Student: The target is an ACT domain-containing protein from Alphaproteobacteria.

Target sequence: MRADPSGAAAPSQATASAPHPHRVTCFAIRACADPGLMPRVLEVFAKRSLTPERWHADRMGPERDELAIDVQVADLSQHESAFLARLLRQIWGVEAVLTSDKDFA

Starting minibinder: MLEVEFEIIIKKRNGEKEELTLFIPSDIDDEKEAQSKNMLEAANILAELFKNDKDIEGITLEPKKVRKGKKPKKSYTLKDGKLEIIEQ

In silico complex, binder last:
């Protein structure tokens, strides 16, 4: 009867093995302009054997006395993201931490 | 021995960007651990650069490849616009 139009079937039909959305959590960190914050921020991730895909820092503020730090980490659960954000907020010199997600289809 | 590659982009206040490649050897056999620890080392180097050069407006650090390397024990310097491994 048919070779099913199984082309519509996902290859695999293996929903468990299907490609997963690539999700990146962005941690937007506002901090005082202390460059020592750069490794201290990364240490939070390194202790959990996480390597951010991207780390970025800009000087900001009218006197260039603040840092805007952006750390992007793939494949964190919501729970892990919240936990890491809480740890980041405890770093001396960190004033704010916001998280957001980007989907890479 | 592994060698961890990072791409670094330095943005100056005048809007110019400088792209650098950093190679850091590691004695750690696990690629994930080598990458995360060497990223910390790169961040320490970049923090010193950022502290000492007020014309730097921003720095981006991205890990790239991890590959087998034959470099000796690490030592690092900024030379000719490139962070380089200096052997001992």
């Amino acid at each position: 009867m048919r070779a099913d139009p199984s082309g519509a079937a996902a290859p695999s039909q293996a929903t468990a093995s299907a490609p997963h959305p690539h999700r990146v959590t962005c941690f937007a960190i506002r901090a005082c302009a202390d460059p020592g914050l750069m490794p201290r921020v990364l240490e939070v991730f390194a202790k959990r054997s996480l390597t951010p895909e991207r780390w970025h820092a800009d000087r900001m503020g009218p006197e260039r006395d603040e840092l805007a730090i952006d750390v992007q980490v793939a494949d964190l659960s919501q729970h892990e993201s919240a936990f890491l954000a809480r740890l980041l907020r405890q770093i001396w010199g960190v004033e704010a931490v916001l998280t957001s997600d980007k989907d890479f289809a | 021995m592994l060698e961890v590659e990072f791409e670094i982009i330095i943005k100056k206040r005048n809007g110019e960007k400088e792209e650098l490649t950093l190679f850091i050897p590691s004695d750690i056999d696990d690629e994930k651990e080598a990458q995360s620890k060497n990223m910390l080392e790169a961040a320490n180097i970049l923090a010193e650069l950022f502290k000492n050069d007020k014309d730097i407006e921003g720095i981006t650090l991205e890990p790239k490849k991890v590959r087998k390397g034959k470099k000796p024990k690490k030592s690092y310097t900024l030379k000719d616009g490139k962070l380089e491994i200096i052997e001992q």

Tutor: Every structure and effect here is computed by a prediction model rather than measured.

Student: Suppose I say M39F+A43L+E57D would impair recognition of the target. True?

Tutor: Not true; predicted recognition improves. On the binder's helix, F39 keeps methionine's contacts with target L42 and P52 and adds T51, while L43 trades target P39 for W55. On the binder's strand, D57 preserves the salt bridge to target R64. Larger hydrophobic side chains may fill this surface better, though no swap is isolated. This becomes the working design.

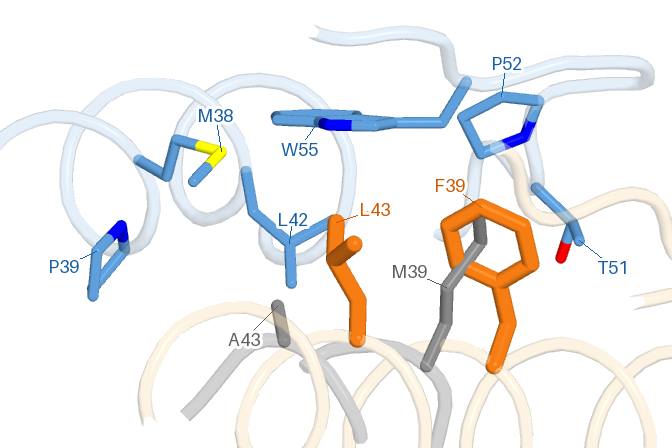
M39F and A43L near target L42, T51, P52 and W55, with old side chains gray, new ones orange and target residues blue. Here and below, any dashes link polar atoms that lie close in one sampled model; the description keeps to bonds found in a majority of the models.

Student: What's the binding verdict on N44Q+D53E+D57P?

Tutor: Unfavorable: much weaker predicted binding. P57 keeps a backbone hydrogen bond to target R59 but cannot form the salt bridge with R64. In the binder's loop, E53 loses aspartate's bond to target R59, and neighboring K54 and I56 lose backbone bonds too. Q44 makes no lasting contact. The thinner polar network may explain the drop.

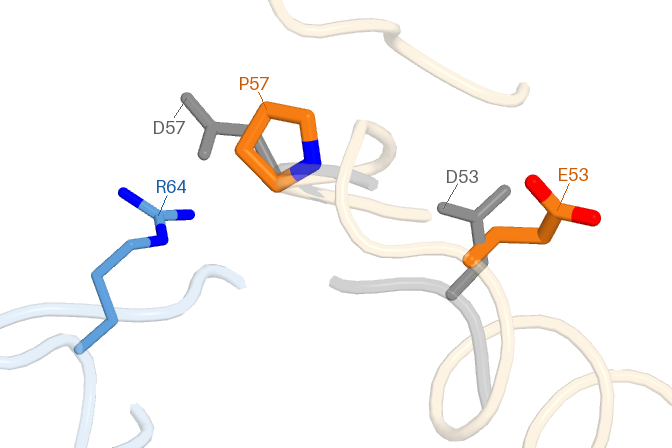
D57P and D53E with target R64.

Student: Would L40F+A47P+P63V count as affinity maturation?

Tutor: No, it sharply erodes predicted affinity. F40 reaches beyond target L42 to F45, A46, T51 and P52, P47 adds target P39, and V63 bonds to the backbone of target E53. However, binder F39 loses target L42. Proline inside a helix may also distort it, outweighing the new contacts.

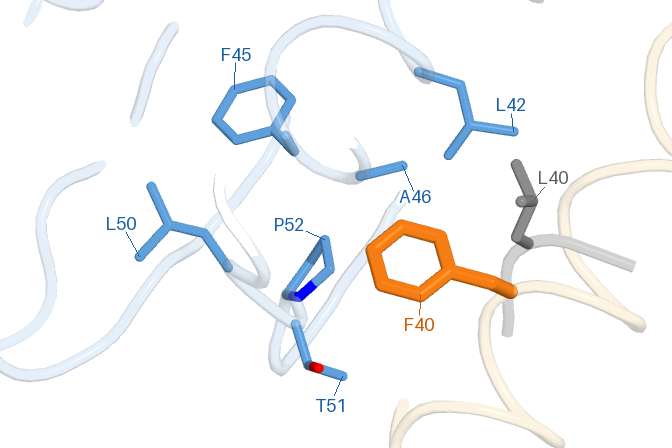
L40F with target L42, F45, A46, T51 and P52.

Student: F39L would impair recognition. True?

Tutor: True, predicted recognition is severely impaired. Leucine still touches target L42, T51 and P52, and binder P63 loses target E53, which hardly explains so large a fall. This swap stands alone, so I infer that phenylalanine's broad ring fits the patch better.

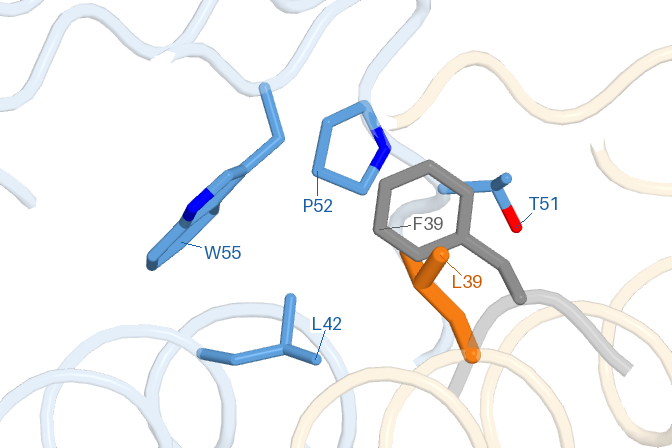
F39L with target L42, T51, P52 and W55.

Student: What's the verdict on L43V+T60V+L61F?

Tutor: Unfavorable: modelled binding is far weaker. V43 still meets target L42 and W55, and F61 adds packing against W55. But V60, on the binder's strand, lacks the hydroxyl that bonded to target H56, and binder I59 loses its hold on target H56 and M38. The added ring apparently cannot compensate.

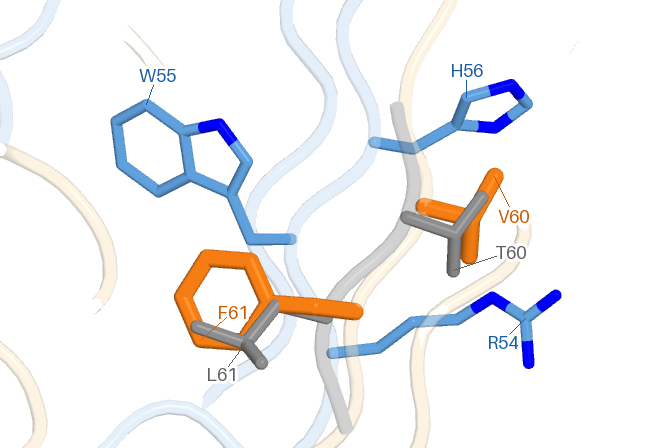
T60V and L61F with target R54, W55 and H56.

Student: Does F39L+L40M+T60N mature affinity?

Tutor: No, predicted affinity falls steeply, and the model cannot place the binder reliably. The swaps alter helix residues that lay against target L42 and the threonine that bonded to target H56. F39L is damaging alone, so it is a likely contributor.

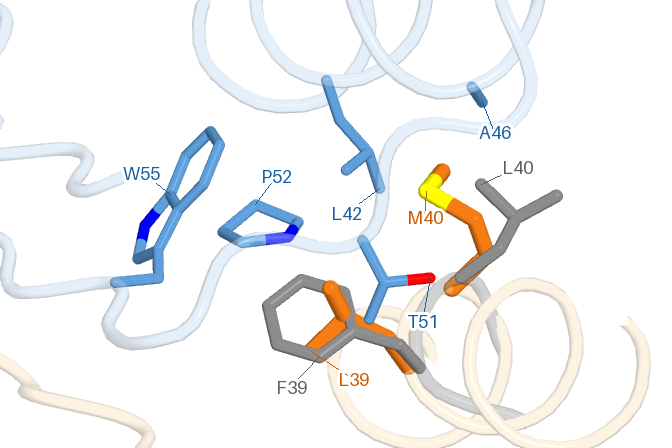
F39L and L40M, overlaid on the earlier pose, near target L42, T51 and P52.

Student: K32H+L43A+N44D would impair recognition. True?

Tutor: True, and heavily, in the prediction. Binder positions 32 and 44 have little contact before or after. A43 still touches target L42 and W55, but binder L40 loses target L42 and binder I59 loses target M38. Alanine may leave this hydrophobic patch underfilled.

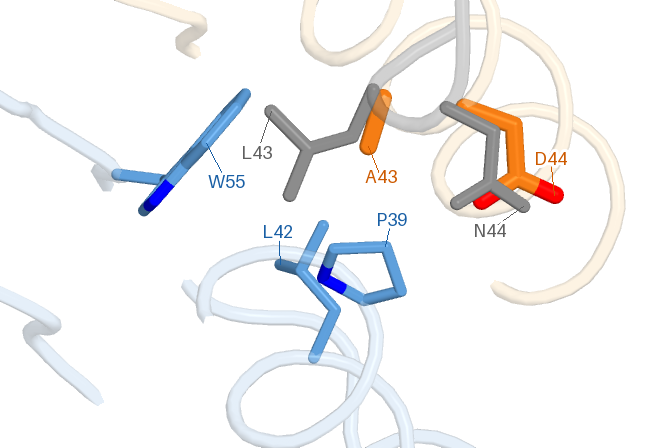
L43A and N44D with target P39, L42 and W55.

Student: What's the binding verdict on L43I+F50Y+D57Y?

Tutor: Unfavorable: far weaker binding is expected. I43 adds target M38 and P39, while Y50 gains a hydrogen bond to the backbone of target A57 but loses L67. Y57 gives up the salt bridge to target R64, and binder R13 and K54 lose that arginine too. Those losses could outweigh the gains.

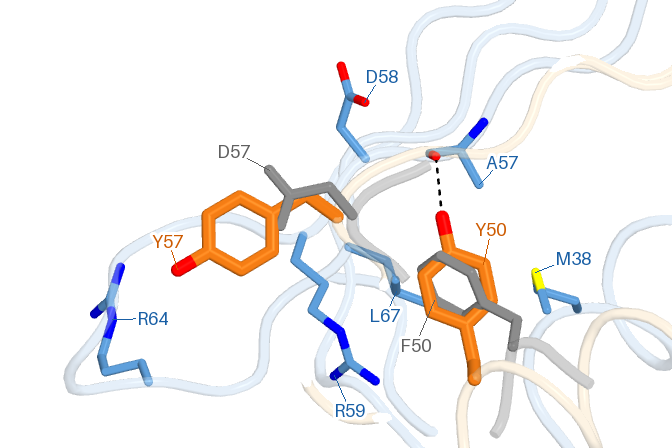
F50Y and D57Y with target M38, A57, R59, R64 and L67.

Student: Is K54R+D57N+I59E an affinity-maturing change?

Tutor: No, computed affinity drops sharply, with no dependable binding pose. Binder K54 and D57 both held target R64, and N57 lacks the charge for a salt bridge. E59 puts a charge where isoleucine rested against target M38, probably a poor match for that oily side chain.

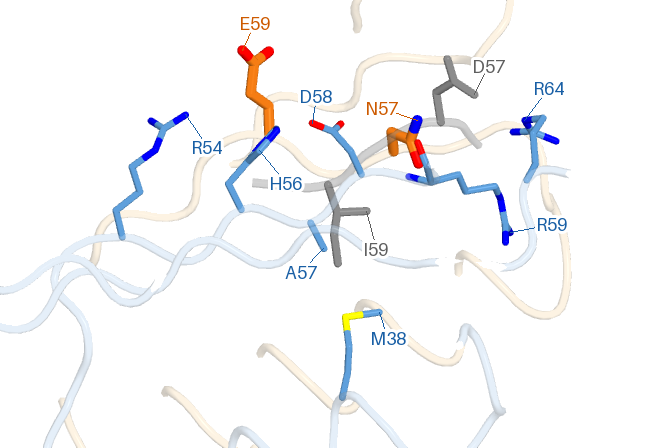
I59E and D57N, overlaid on the earlier pose, near target M38, A57, R59 and R64.

Student: G58P would impair recognition. True?

Tutor: True, predicted recognition suffers greatly, and the pose becomes uncertain. Binder G58 only grazes target A57 and D58, but both its neighbors bond to the target's backbone. Proline restricts the chain and lacks an amide hydrogen, so it probably disrupts this strand pairing.

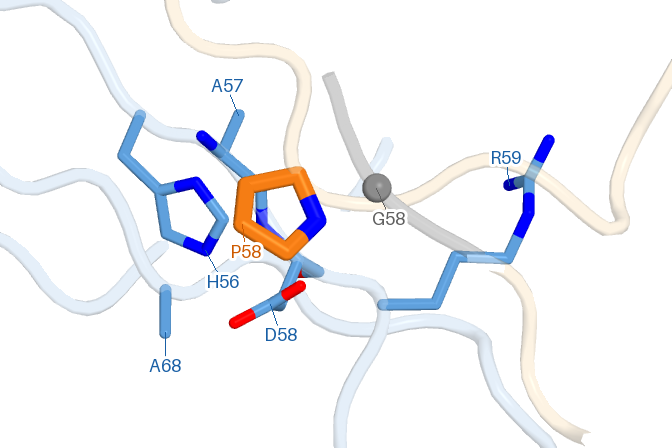
G58P, overlaid on the earlier pose, near target H56, A57, D58 and R59.

Student: And the verdict on L40F+A47V+I59R?

Tutor: Unfavorable: much weaker predicted binding, and no trustworthy placement. Binder L40 touched target L42, while A47 and I59 both touched target M38. Valine and a long, charged arginine may crowd that methionine, though the swaps cannot be separated.

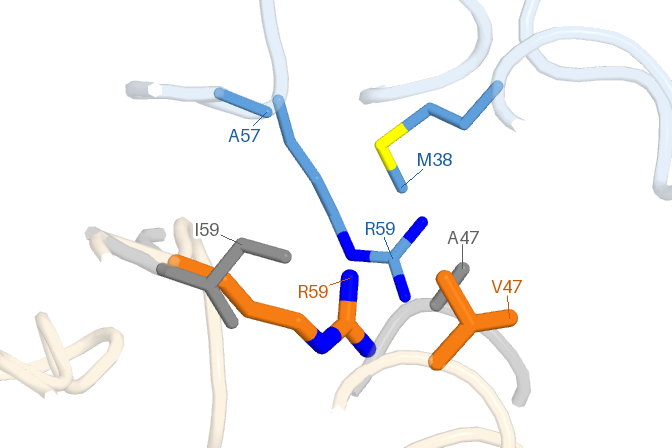
I59R and A47V, overlaid on the earlier pose, near target M38, A57 and R59.

Student: Would F50M count as affinity maturation?

Tutor: Yes, it raises predicted affinity. This helix residue keeps target M38 and R59, including the backbone bond, and exchanges L67 for P35. Binder L40 and N44 now reach target P39, and binder L43 reaches target M38. Flexible methionine may let the helix settle more snugly than a rigid ring does. The working design now includes M50.

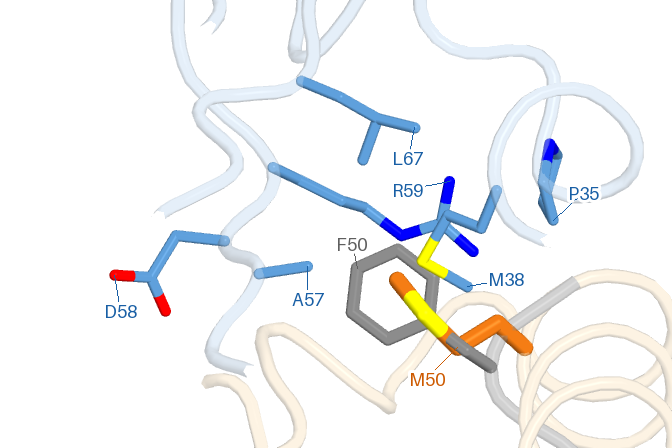
F50M with target P35, M38, R59 and L67.

Student: F39Y+M50D+T60Q would impair recognition. True?

Tutor: True, the predicted loss is large, and the model finds no convincing pose. Y39 brings a hydroxyl to the patch around target L42 and W55, D50 replaces hydrophobic packing on target P35 and M38 with a charge, and Q60 replaces the threonine bonded to target H56. Any of these could contribute.

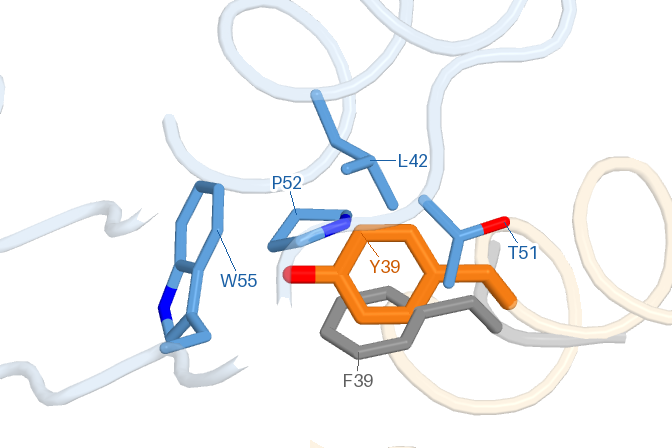
F39Y, overlaid on the earlier pose, near target L42, T51, P52 and W55.

Student: What's the verdict on L43F+I56F+D57S?

Tutor: Unfavorable: weaker predicted binding. F43 adds target P39, but binder F39 loses target W55 and binder L40 loses target P39, suggesting that the ring displaces its neighbors. F56 loses the loop's backbone bonds to target R59 and R64, and S57 loses the salt bridge.

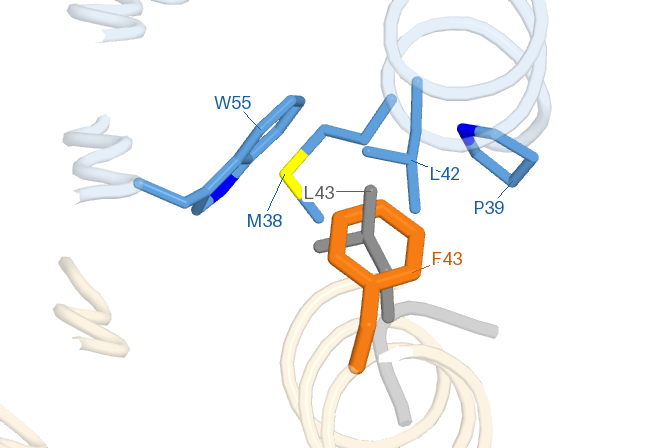
L43F with target M38, P39, L42 and W55.

Student: Does K11R+P25T+Q35K mature affinity?

Tutor: Yes, predicted affinity rises. R11, on the binder's first strand, keeps lysine's salt bridge to target D58 and adds hydrogen bonds to target H56 and the A57 backbone, although binder I59 loses its bond to H56. K35 rests on target T51 as glutamine did, and position 25 stays out of contact. Arginine's extra hydrogen-bond donors are a plausible cause, but it is not tested alone. All three swaps join the working design.

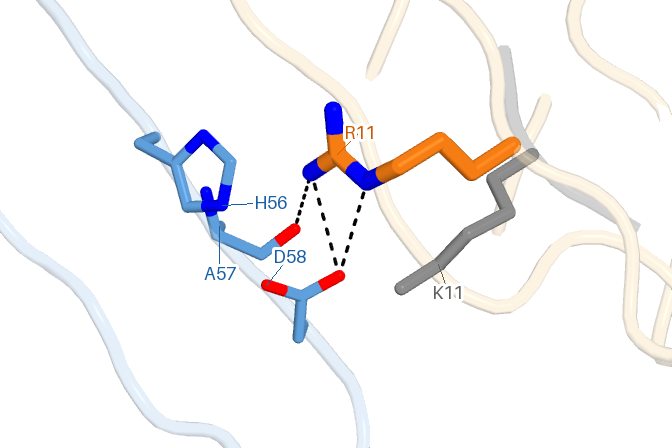
K11R with target H56, A57 and D58.

Student: F39K+I56Q+T60N would impair recognition. True?

Tutor: True, predicted recognition is far poorer, with no reliable pose. K39 puts a charge where the ring lay against target L42, T51, P52 and W55, which is probably costly. The other swaps alter the loop residue bonded to target R59 and the threonine bonded to target H56.

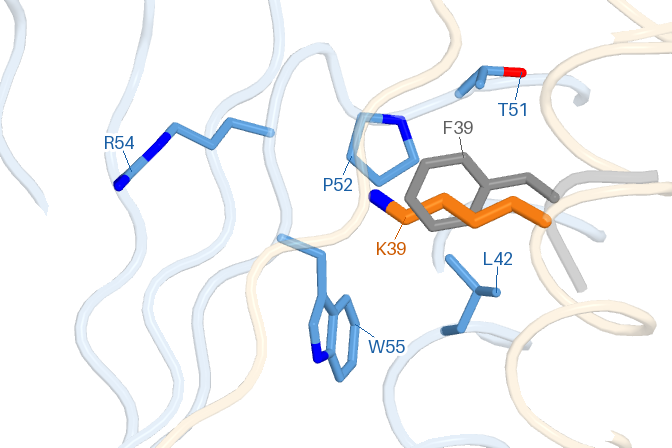
F39K, overlaid on the earlier pose, near target L42, T51, P52 and W55.

Student: Which design comes out best overall?

Tutor: The one carrying K11R+P25T+Q35K+M39F+A43L+F50M+E57D. Its predicted binding is far better than the starting design's, and the model is confident of its interface.

Final sequence: MLEVEFEIIIRKRNGEKEELTLFITSDIDDEKEAKSKNFLEALNILAELMKNDKDIDGITLEPKKVRKGKKPKKSYTLKDGKLEIIEQ

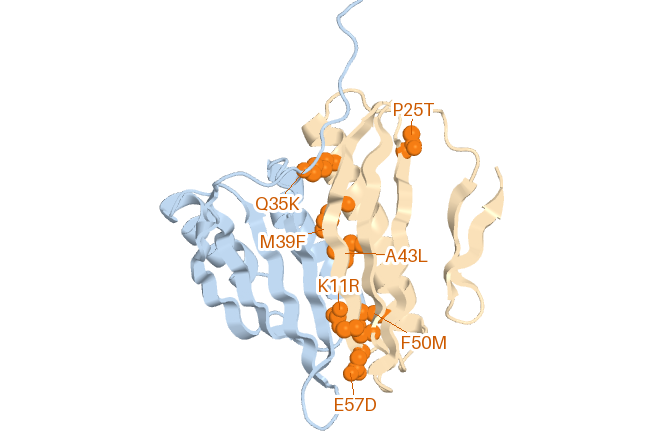
The final complex, with the target pale blue, the binder pale orange and side chains that differ from the start as orange spheres.

Student: So what does this target want from a binder?

Tutor: The predictions favor a hydrophobic helix face beside a strand that pairs with the target's backbone at W55, A57 and R59. On the binder's helix, they favor aromatic F39 against target L42, P52 and W55, mid-sized L43 against target M38, L42 and W55, and flexible M50 against target P35 and M38.

Along the binder's strands, they favor an acid at 57 for target R64, glycine at 58, hydrophobic I59, the T60 hydroxyl for target H56, and R11 for target H56 and D58.

They argue against leucine at binder position 39, proline in the helix or at 57 and 58, charges at 39, 50 or 59, and giving up the salt bridge to target R64. Only F39L, G58P and F50M are isolated swaps, so the other preferences are less certain.